# Fitting a minibinder to a helix-turn-helix regulator

This site asks a binder to cover tyrosine and proline rings that lie among serines, glutamines and arginines. Burying nonpolar surface generally pays, but burying a polar group without a partner is costly. The target is a helix-turn-helix transcriptional regulator from the Terrabacteria group, and the binder has 94 residues. All structures and binding effects here are computed rather than measured.

Target sequence: MRPAVLALLAEEPRHGYQLMQEIRRRTNDEWRPSPGSIYPILQQLEDEGLVRTAEEGGRRVAHLTEAGREHVAGREEEFAALWESPARDQEPAADRFAALYQQIGELAGAAAQVAHTGSEAQCAEARKILREARRRLYALLADDDSEE

Starting binder: SPYAGLTPAERIEWKQYEAMQHLIFEMVDQEFARLAAPLEARHAKAGGAEKEALEQQLYALSDAYGLGFQALLRRLAEDLDYRRAMLRSFLADQ

The two are predicted to dock like this:
Amino acid sequence: MRPAVLALLAEEPRHGYQLMQEIRRRTNDEWRPSPGSIYPILQQLEDEGLVRTAEEGGRRVAHLTEAGREHVAGREEEFAALWESPARDQEPAADRFAALYQQIGELAGAAAQVAHTGSEAQCAEARKILREARRRLYALLADDDSEE
Amino acid sequence: SPYAGLTPAERIEWKQYEAMQHLIFEMVDQEFARLAAPLEARHAKAGGAEKEALEQQLYALSDAYGLGFQALLRRLAEDLDYRRAMLRSFLADQ
């Protein structure tokens, strides 16, 4: 996915959502990136000095830096091949905890939405819900070993 | 080695935190897709000003999940440090 992001930003500056949609379009939906994959890649590229984000018209737009343009220079054939046969990108493996932590991810996503779009009262209630869930999980660890 | 100098209980917490980061990436993906799907369906059929308004909503939703996710990971890291301190205190009292 990192080379795809660089290739698209070499063409023009793009918002993170635009990057996701363009990758889907060019691969005929064979590759469907998301905020959980795109935003960490953008952050990594920014930390490396290859990308810069800026607020433009009320939205965050990613740009290649001069170093980013140099990084992609002369690799046009390599990037063109990305769209014809997209490699399955690696995801960190969540092994024997996957089923348990799937619920945690759903909860985290819901909490993020409340934090972004919720009222002050809704945020307060969400904090209470999360604190109680955390308390009950600690209680499980105190009662029994859940390790195998 | 991020595990150097950790007790067995602290290693479990670190592994839980690492697995939680990975699963949060996947779960943000699922929840974003669930919320984005009706907007994307309307966007595909829309034109003009409605299409542009739906785009702005999708941009905002994407940023909320991408940036809100990073804020949540920082809070979970703080909770993990607190838990680690509590576990050390509990184990020392044994």
């Amino acid at each position: 996915m990192r080379p795809a992001v660089l290739a698209l930003l070499a063409e023009e500056p793009r918002h993170g959502y635009q990057l996701m949609q363009e990758i889907r379009r060019r691969t005929n939906d064979e590759w469907r990136p998301s905020p959980g994959s795109i935003y960490p890649i953008l952050q990594q590229l920014e930390d490396e000095g290859l990308v810069r984000t800026a607020e433009e018209g009320g939205r965050r737009v990613a740009h290649l830096t001069e170093a980013g343009r140099e990084h992609v220079a002369g690799r046009e054939e390599e990037f063109a091949a990305l769209w014809e046969s997209p490699a399955r990108d690696q995801e960190p493996a969540a092994d024997r905890f996957a089923a348990l932590y799937q619920q945690i991810g759903e909860l985290a996503g819901a909490a993020a939405q409340v934090a972004h779009t919720g009222s002050e009262a809704q945020c307060a209630e969400a904090r209470k819900i999360l604190r109680e869930a955390r308390r009950r999980l600690y209680a499980l660890l105190a009662d029994d070993d859940s390790e195998e | 080695s991020p595990y150097a100098g950790l007790t067995p209980a602290e290693r479990i917490e670190w592994k839980q935190y690492e697995a939680m980061q990975h699963l949060i990436f996947e779960m943000v993906d699922q929840e974003f897709a669930r919320l984005a799907a009706p907007l994307e369906a309307r966007h595909a059929k829309a034109g003009g000003a409605e299409k542009e308004a739906l785009e702005q909503q999708l941009y905002a939703l994407s940023d909320a999940y991408g940036l809100g996710f990073q804020a949540l990971l920082r809070r979970l890291a703080e909770d993990l440090d607190y838990r680690r301190a509590m576990l050390r205190s509990f184990l020392a009292d044994q």

Every mutation is in the binder, and each design is compared with the parent sequence, meaning the best one so far.

## Side chains along helices 1 and 2

The first design has tyrosine in place of Leu67, a helix 2 residue that rests against the target's Arg60. Predicted binding is about the same. The ring reaches target Tyr39 as well as Arg60, but the pose shifts and binder Asp63 loses its backbone hydrogen bond to Tyr39, so gain and loss may cancel.

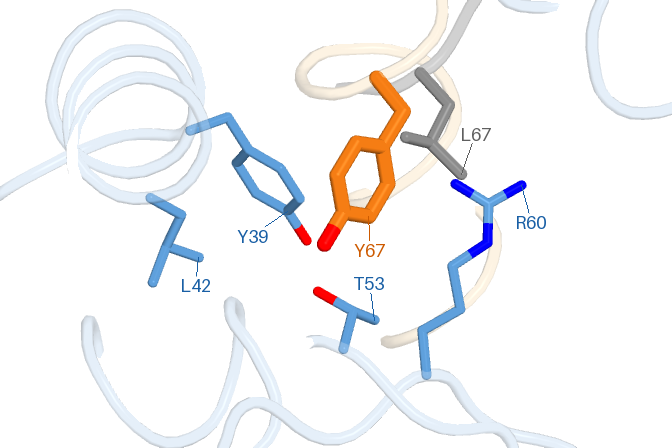
Tyrosine (orange) in place of Leu67 (gray), with target Tyr39, Leu42, Thr53 and Arg60 in blue. Throughout, dashed lines are the polar contacts of just the one model drawn; the description keeps to bonds found in a majority of the models.

On helix 1, methionine in place of His22 changes a residue with no lasting target contact. The modelled interface is no better or worse. Methionine finds no partner either, while at target Gly36 the binder gains a contact from Phe69 and loses a hydrogen bond from Asp29.

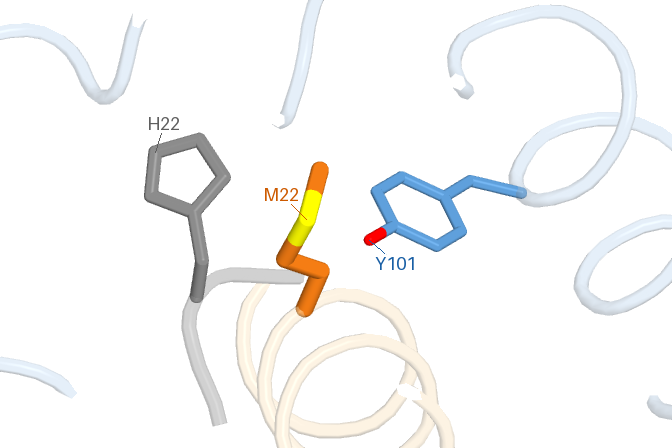
Methionine in place of His22, overlaid near target Tyr101.

Valine in place of Leu23 shortens a side chain lying against target Tyr101. This design matches the parent sequence in silico. The binder shifts and valine still meets the ring, suggesting that either aliphatic residue will do.

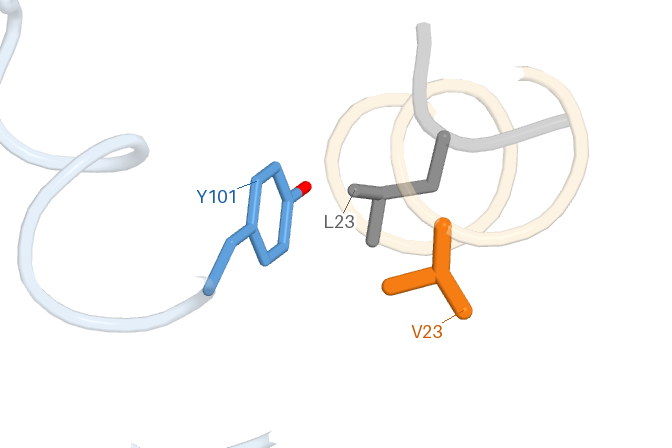
Valine in place of Leu23, overlaid beside target Tyr101.

Tyrosine in place of Phe32 adds a hydroxyl to a helix 1 ring nestled among target Tyr17, Met20 and Pro35. Predicted binding hardly changes. Of those partners only Pro35 remains in the shifted pose, though a new contact between binder Phe69 and target Gly36 may compensate.

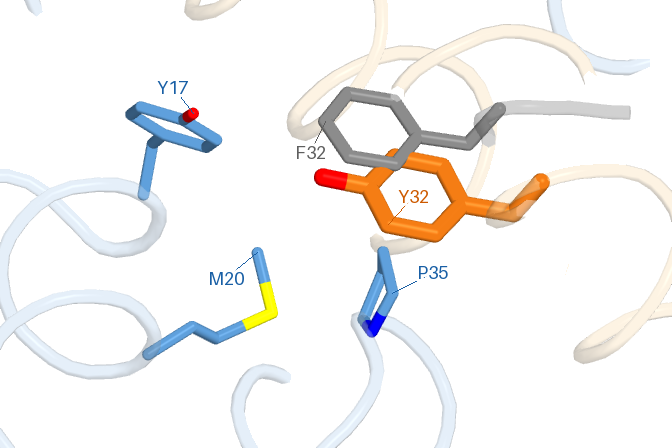
Tyrosine in place of Phe32, with target Tyr17, Met20 and Pro35.

The next design combines methionine in place of that same Phe32 with leucine in place of Tyr59. From helix 2, Tyr59 touches target His15, Tyr17, Gln18 and Arg59, hydrogen bonding to the last two. The pair is predicted to bind far worse, and no reliable complex emerges. Losing two rings and a bonding hydroxyl is a plausible cause, but neither mutation is tested alone.

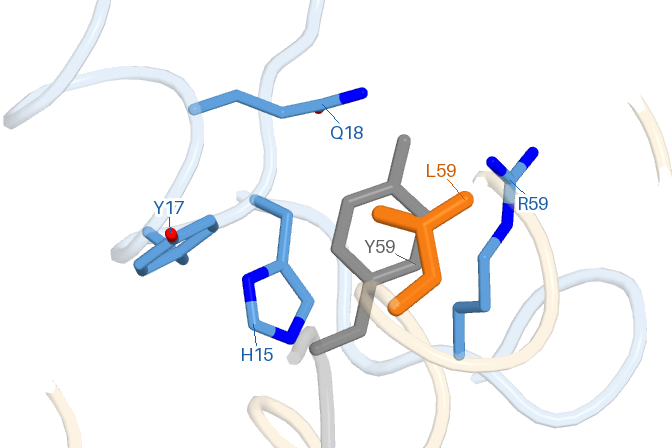
Leucine in place of Tyr59, with target His15, Tyr17, Gln18 and Arg59.

Valine in place of His22 puts a branched side chain at a position with no steady partner. The design is expected to bind about equally well. The pose moves and valine meets target Tyr101 and Ile104, apparently too small a gain to matter.

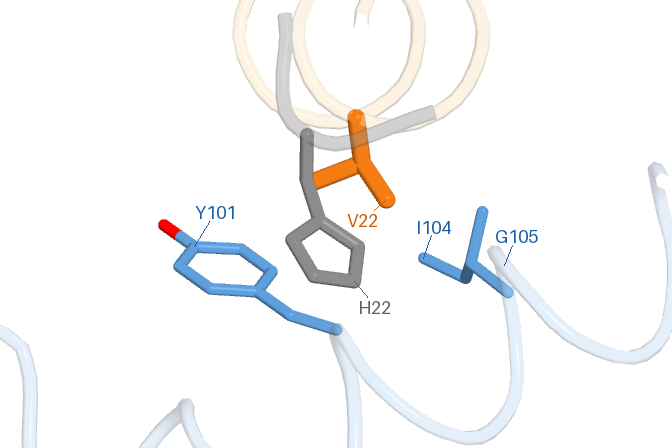
Valine in place of His22, overlaid near target Tyr101, Ile104 and Gly105.

## Helix 2, helix 3 and the loop between them

Leucine in place of Asp63 comes with methionine in place of Arg83. Asp63, on helix 2, hydrogen bonds to target His15 and Tyr39, while Arg83, on helix 3, leans on target Tyr138. The design underperforms in silico and cannot be placed on the target with confidence. Leucine's side chain cannot accept hydrogen bonds, which may explain this, although the arginine's loss could contribute.

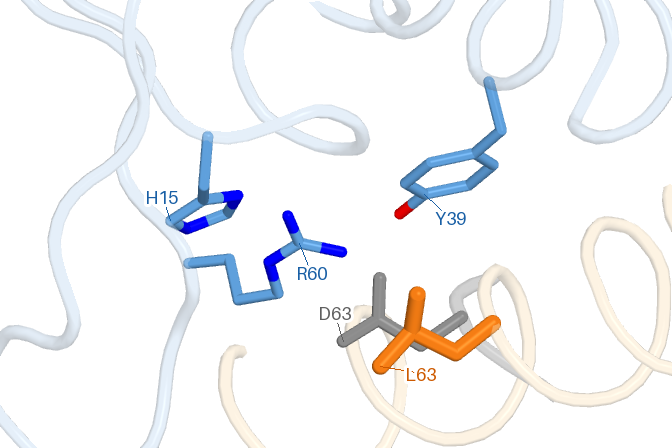
Leucine in place of Asp63, with target His15, Tyr39 and Arg60.

Alanine in place of Asp79 removes a loop charge that only grazes target Arg134. Predicted binding holds level. Alanine has no stable contact, but in the shifted pose binder Gln16 reaches target Tyr138 and binder His22 hydrogen bonds to target Tyr101. The aspartate seems dispensable.

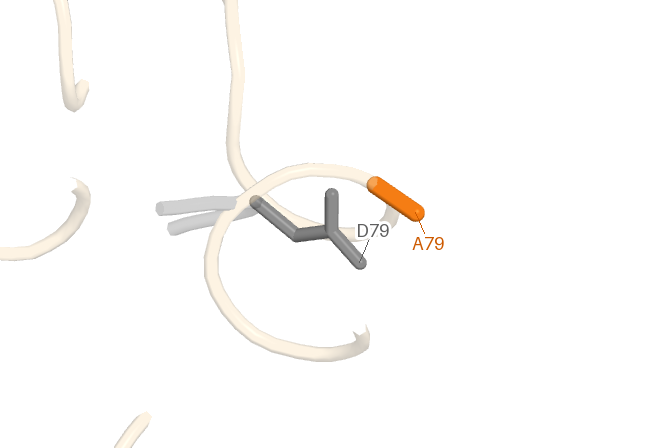
Alanine in place of Asp79, overlaid, with no target residue near enough to draw.

Another pairing puts threonine in place of Asp63 and tyrosine in place of Arg83, again altering the partners of target His15, Tyr39 and Tyr138. Predicted binding is far weaker, with no trustworthy pose to inspect. Polar replacements are apparently not enough, so the original charge or shape may matter at one or both positions.

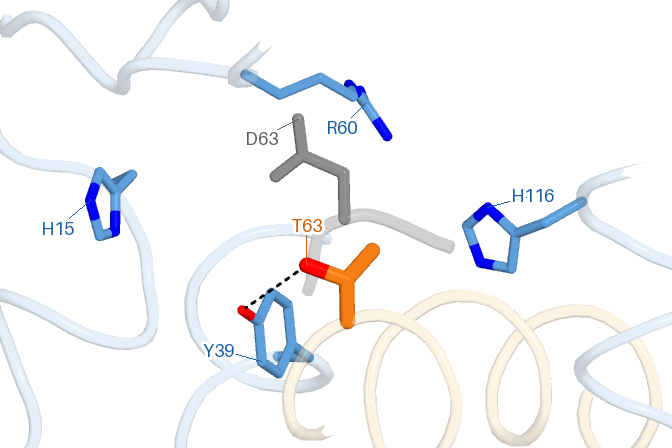
Threonine in place of Asp63, with target His15, Tyr39, Arg60 and His116.

## The middle of helix 1

Leucine in place of Met27 changes the residue that meets target Gln102. The design performs much like the parent sequence in silico. Leucine makes no persistent contact, so the methionine's probably contributes little.

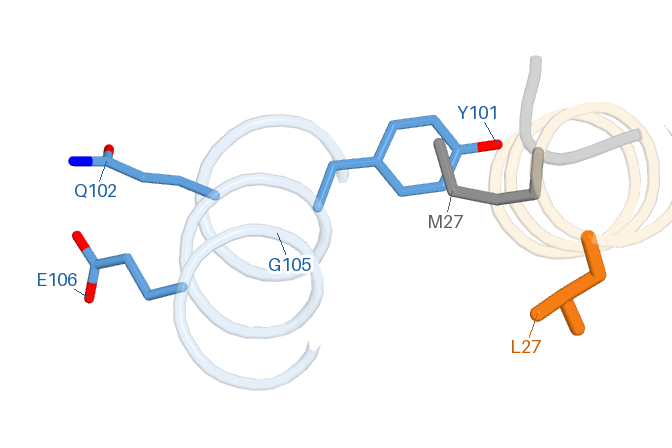
Leucine in place of Met27, with target Tyr101, Gln102, Gly105 and Glu106.

Lysine in place of Phe25 exchanges a ring that just brushes target Gly36 for a flexible, charged chain. This design is predicted to bind far better and replaces the starting binder as the parent sequence. Lysine settles against Gly36 and the pose shifts, bringing binder Phe69 onto target Gly36 and Pro40, and binder His22 onto target Tyr101. A slimmer chain with a water-friendly tip probably suits this serine-flanked spot and lets both helices seat more closely.

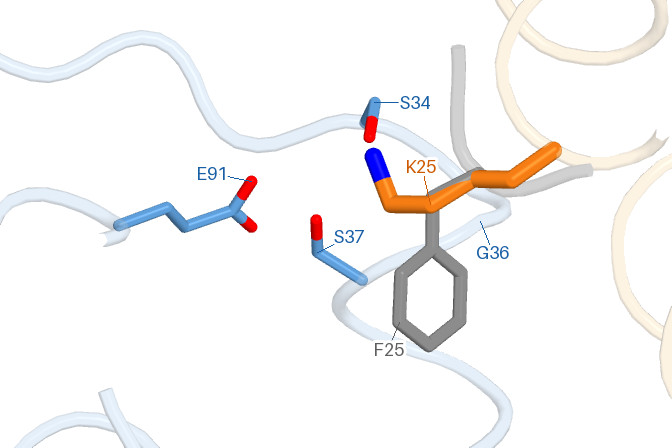
Lysine in place of Phe25, overlaid near target Ser34, Gly36, Ser37 and Glu91.

With Lys25 retained, proline in place of Glu26 is paired with isoleucine in place of Glu40. Glu26 lies against target Tyr101, while Glu40 hydrogen bonds to target Tyr17 and forms a salt bridge with target Arg24. The modelled interface deteriorates sharply. Proline still touches Tyr101, but isoleucine scarcely reaches Tyr17 and makes neither polar bond. Binder Phe32 also loses target Met20, although Lys25 gains a hydrogen bond to target Ser37. The missing bonds, proline's tendency to distort helices, or both could be responsible.

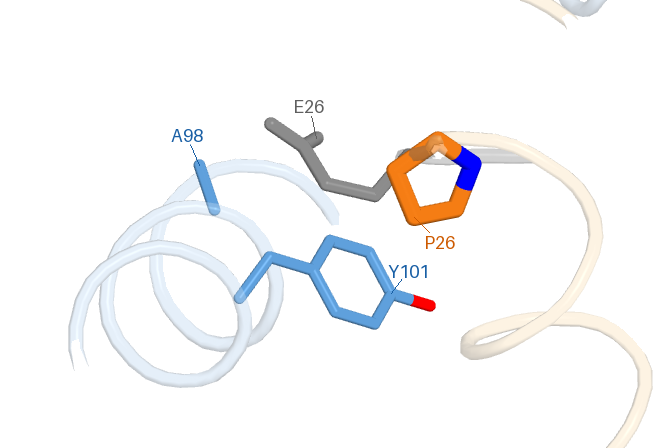
Proline in place of Glu26, with target Ala98 and Tyr101.

## The C-terminal loop

Phenylalanine in place of Leu91 enlarges a loop residue that has no regular contact with the target. Predicted binding is stronger, and the mutation joins Lys25 in the parent sequence. The new contact is a backbone hydrogen bond to target Tyr138, so the ring may help by positioning the loop.

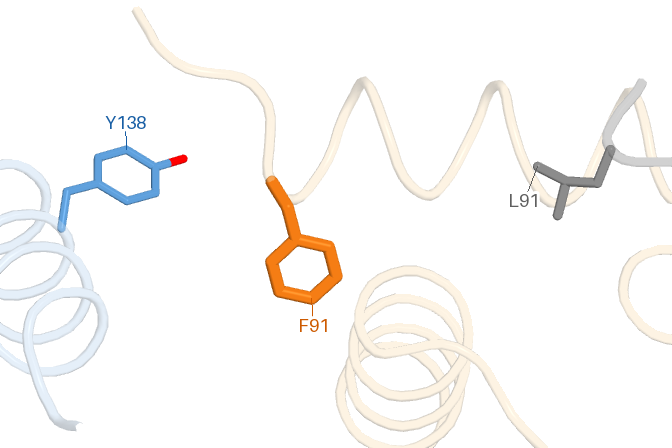
Phenylalanine in place of Leu91, overlaid beside target Tyr138.

## Opposite target Gly105 and Tyr39

Arginine in place of Gln30 lengthens a helix 1 side chain that sits against target Gly105. Expected binding is essentially unchanged, and the mutation is not kept. Arginine only skims the glycine, which suggests that close contact here matters little.

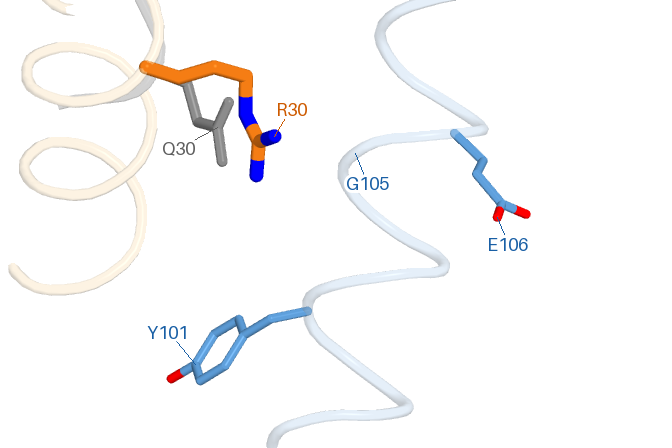
Arginine in place of Gln30, with target Tyr101, Gly105 and Glu106.

Aspartate in place of Glu26, the neighbour of target Tyr101, accompanies phenylalanine in place of Gly66, which lies on helix 2 in faint contact with target Pro35 and Tyr39. This is expected to be a much weaker binder. Aspartate keeps Tyr101, the new ring meets target Tyr39 and Arg60, and binder Ile12 and Lys15 gain contacts around target Leu141. However, binder Gln30 and Phe32 lose target Gly105 and Met20 respectively, and binder Tyr59 loses its hydrogen bond to target Arg59. The ring may wedge the surfaces apart, though its effect cannot be separated from the aspartate's.

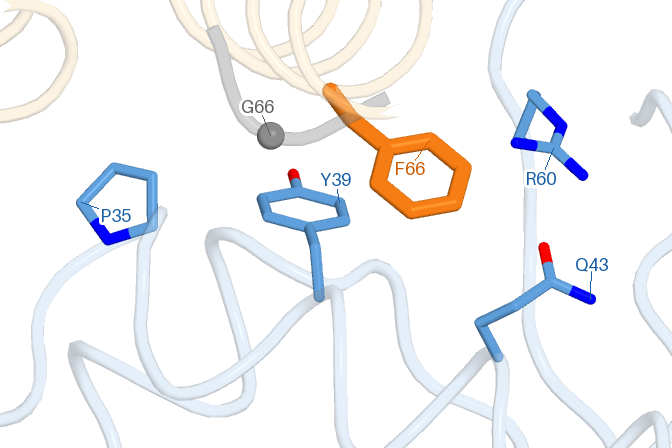
Phenylalanine in place of Gly66, with target Pro35, Tyr39, Gln43 and Arg60.

Lysine in place of Gln30, opposite target Gly105, is combined with valine in place of Gln70, a helix 2 residue touching target Pro40 and Gln43. The design outperforms the parent sequence in silico, and both mutations are kept. Lysine has no fixed partner, while valine retains both of Gln70's contacts and adds target Tyr39. A compact nonpolar group plausibly suits the tyrosine and proline rings, but the gain belongs to the pair.

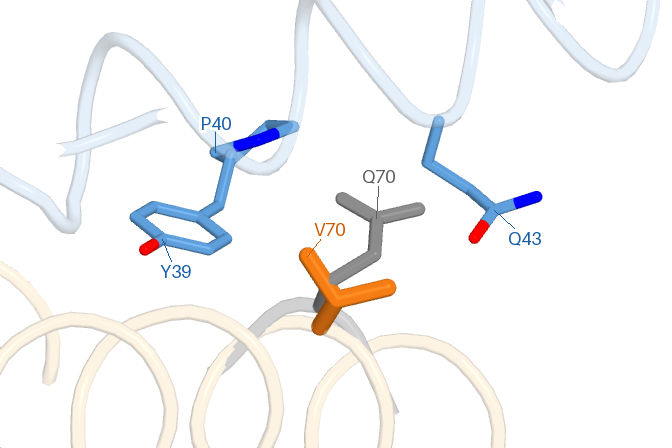
Valine in place of Gln70, with target Tyr39, Pro40 and Gln43.

## The whole interface

The best design carries Lys25, Lys30, Val70 and Phe91. It is predicted to bind far better than the starting binder, with a confidently modelled interface.

Its sequence: SPYAGLTPAERIEWKQYEAMQHLIKEMVDKEFARLAAPLEARHAKAGGAEKEALEQQLYALSDAYGLGFVALLRRLAEDLDYRRAMLRSFFADQ

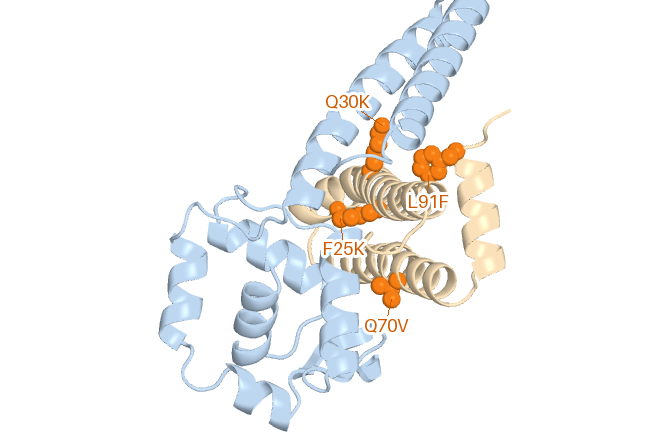
The final complex, with the target pale blue, the binder pale orange and the mutated side chains as orange spheres.

The predictions favor keeping an aromatic and polar core. Binder Phe32 covers target Tyr17, Met20 and Pro35, with tyrosine tolerated in its place, and binder Tyr59 offers a ring plus hydrogen bonds to target Gln18 and Arg59. Around them, binder Asp29 bonds to target Ser34 and Gly36, Glu40 to target Tyr17, Ser62 to target Tyr39, and Asp63 to target His15 and Tyr39. The case for Asp29 and Ser62 rests on contacts alone.

Beyond that core, the models prefer lysine to phenylalanine at binder position 25, against target Gly36 and Ser37, and phenylalanine to leucine at 91, where it finally rests on target Tyr138. The favored design also lays nonpolar Leu67, Phe69 and Val70 around target Tyr39 and Pro40, with Val70 supported only alongside Lys30. Binder positions 22, 23, 27 and 79 appear tolerant.

The predictions disfavor removing both rings at binder positions 32 and 59, replacing Asp63 together with Arg83, pairing a helix proline at 26 with the loss of Glu40, and combining bulk at Gly66 with aspartate at 26.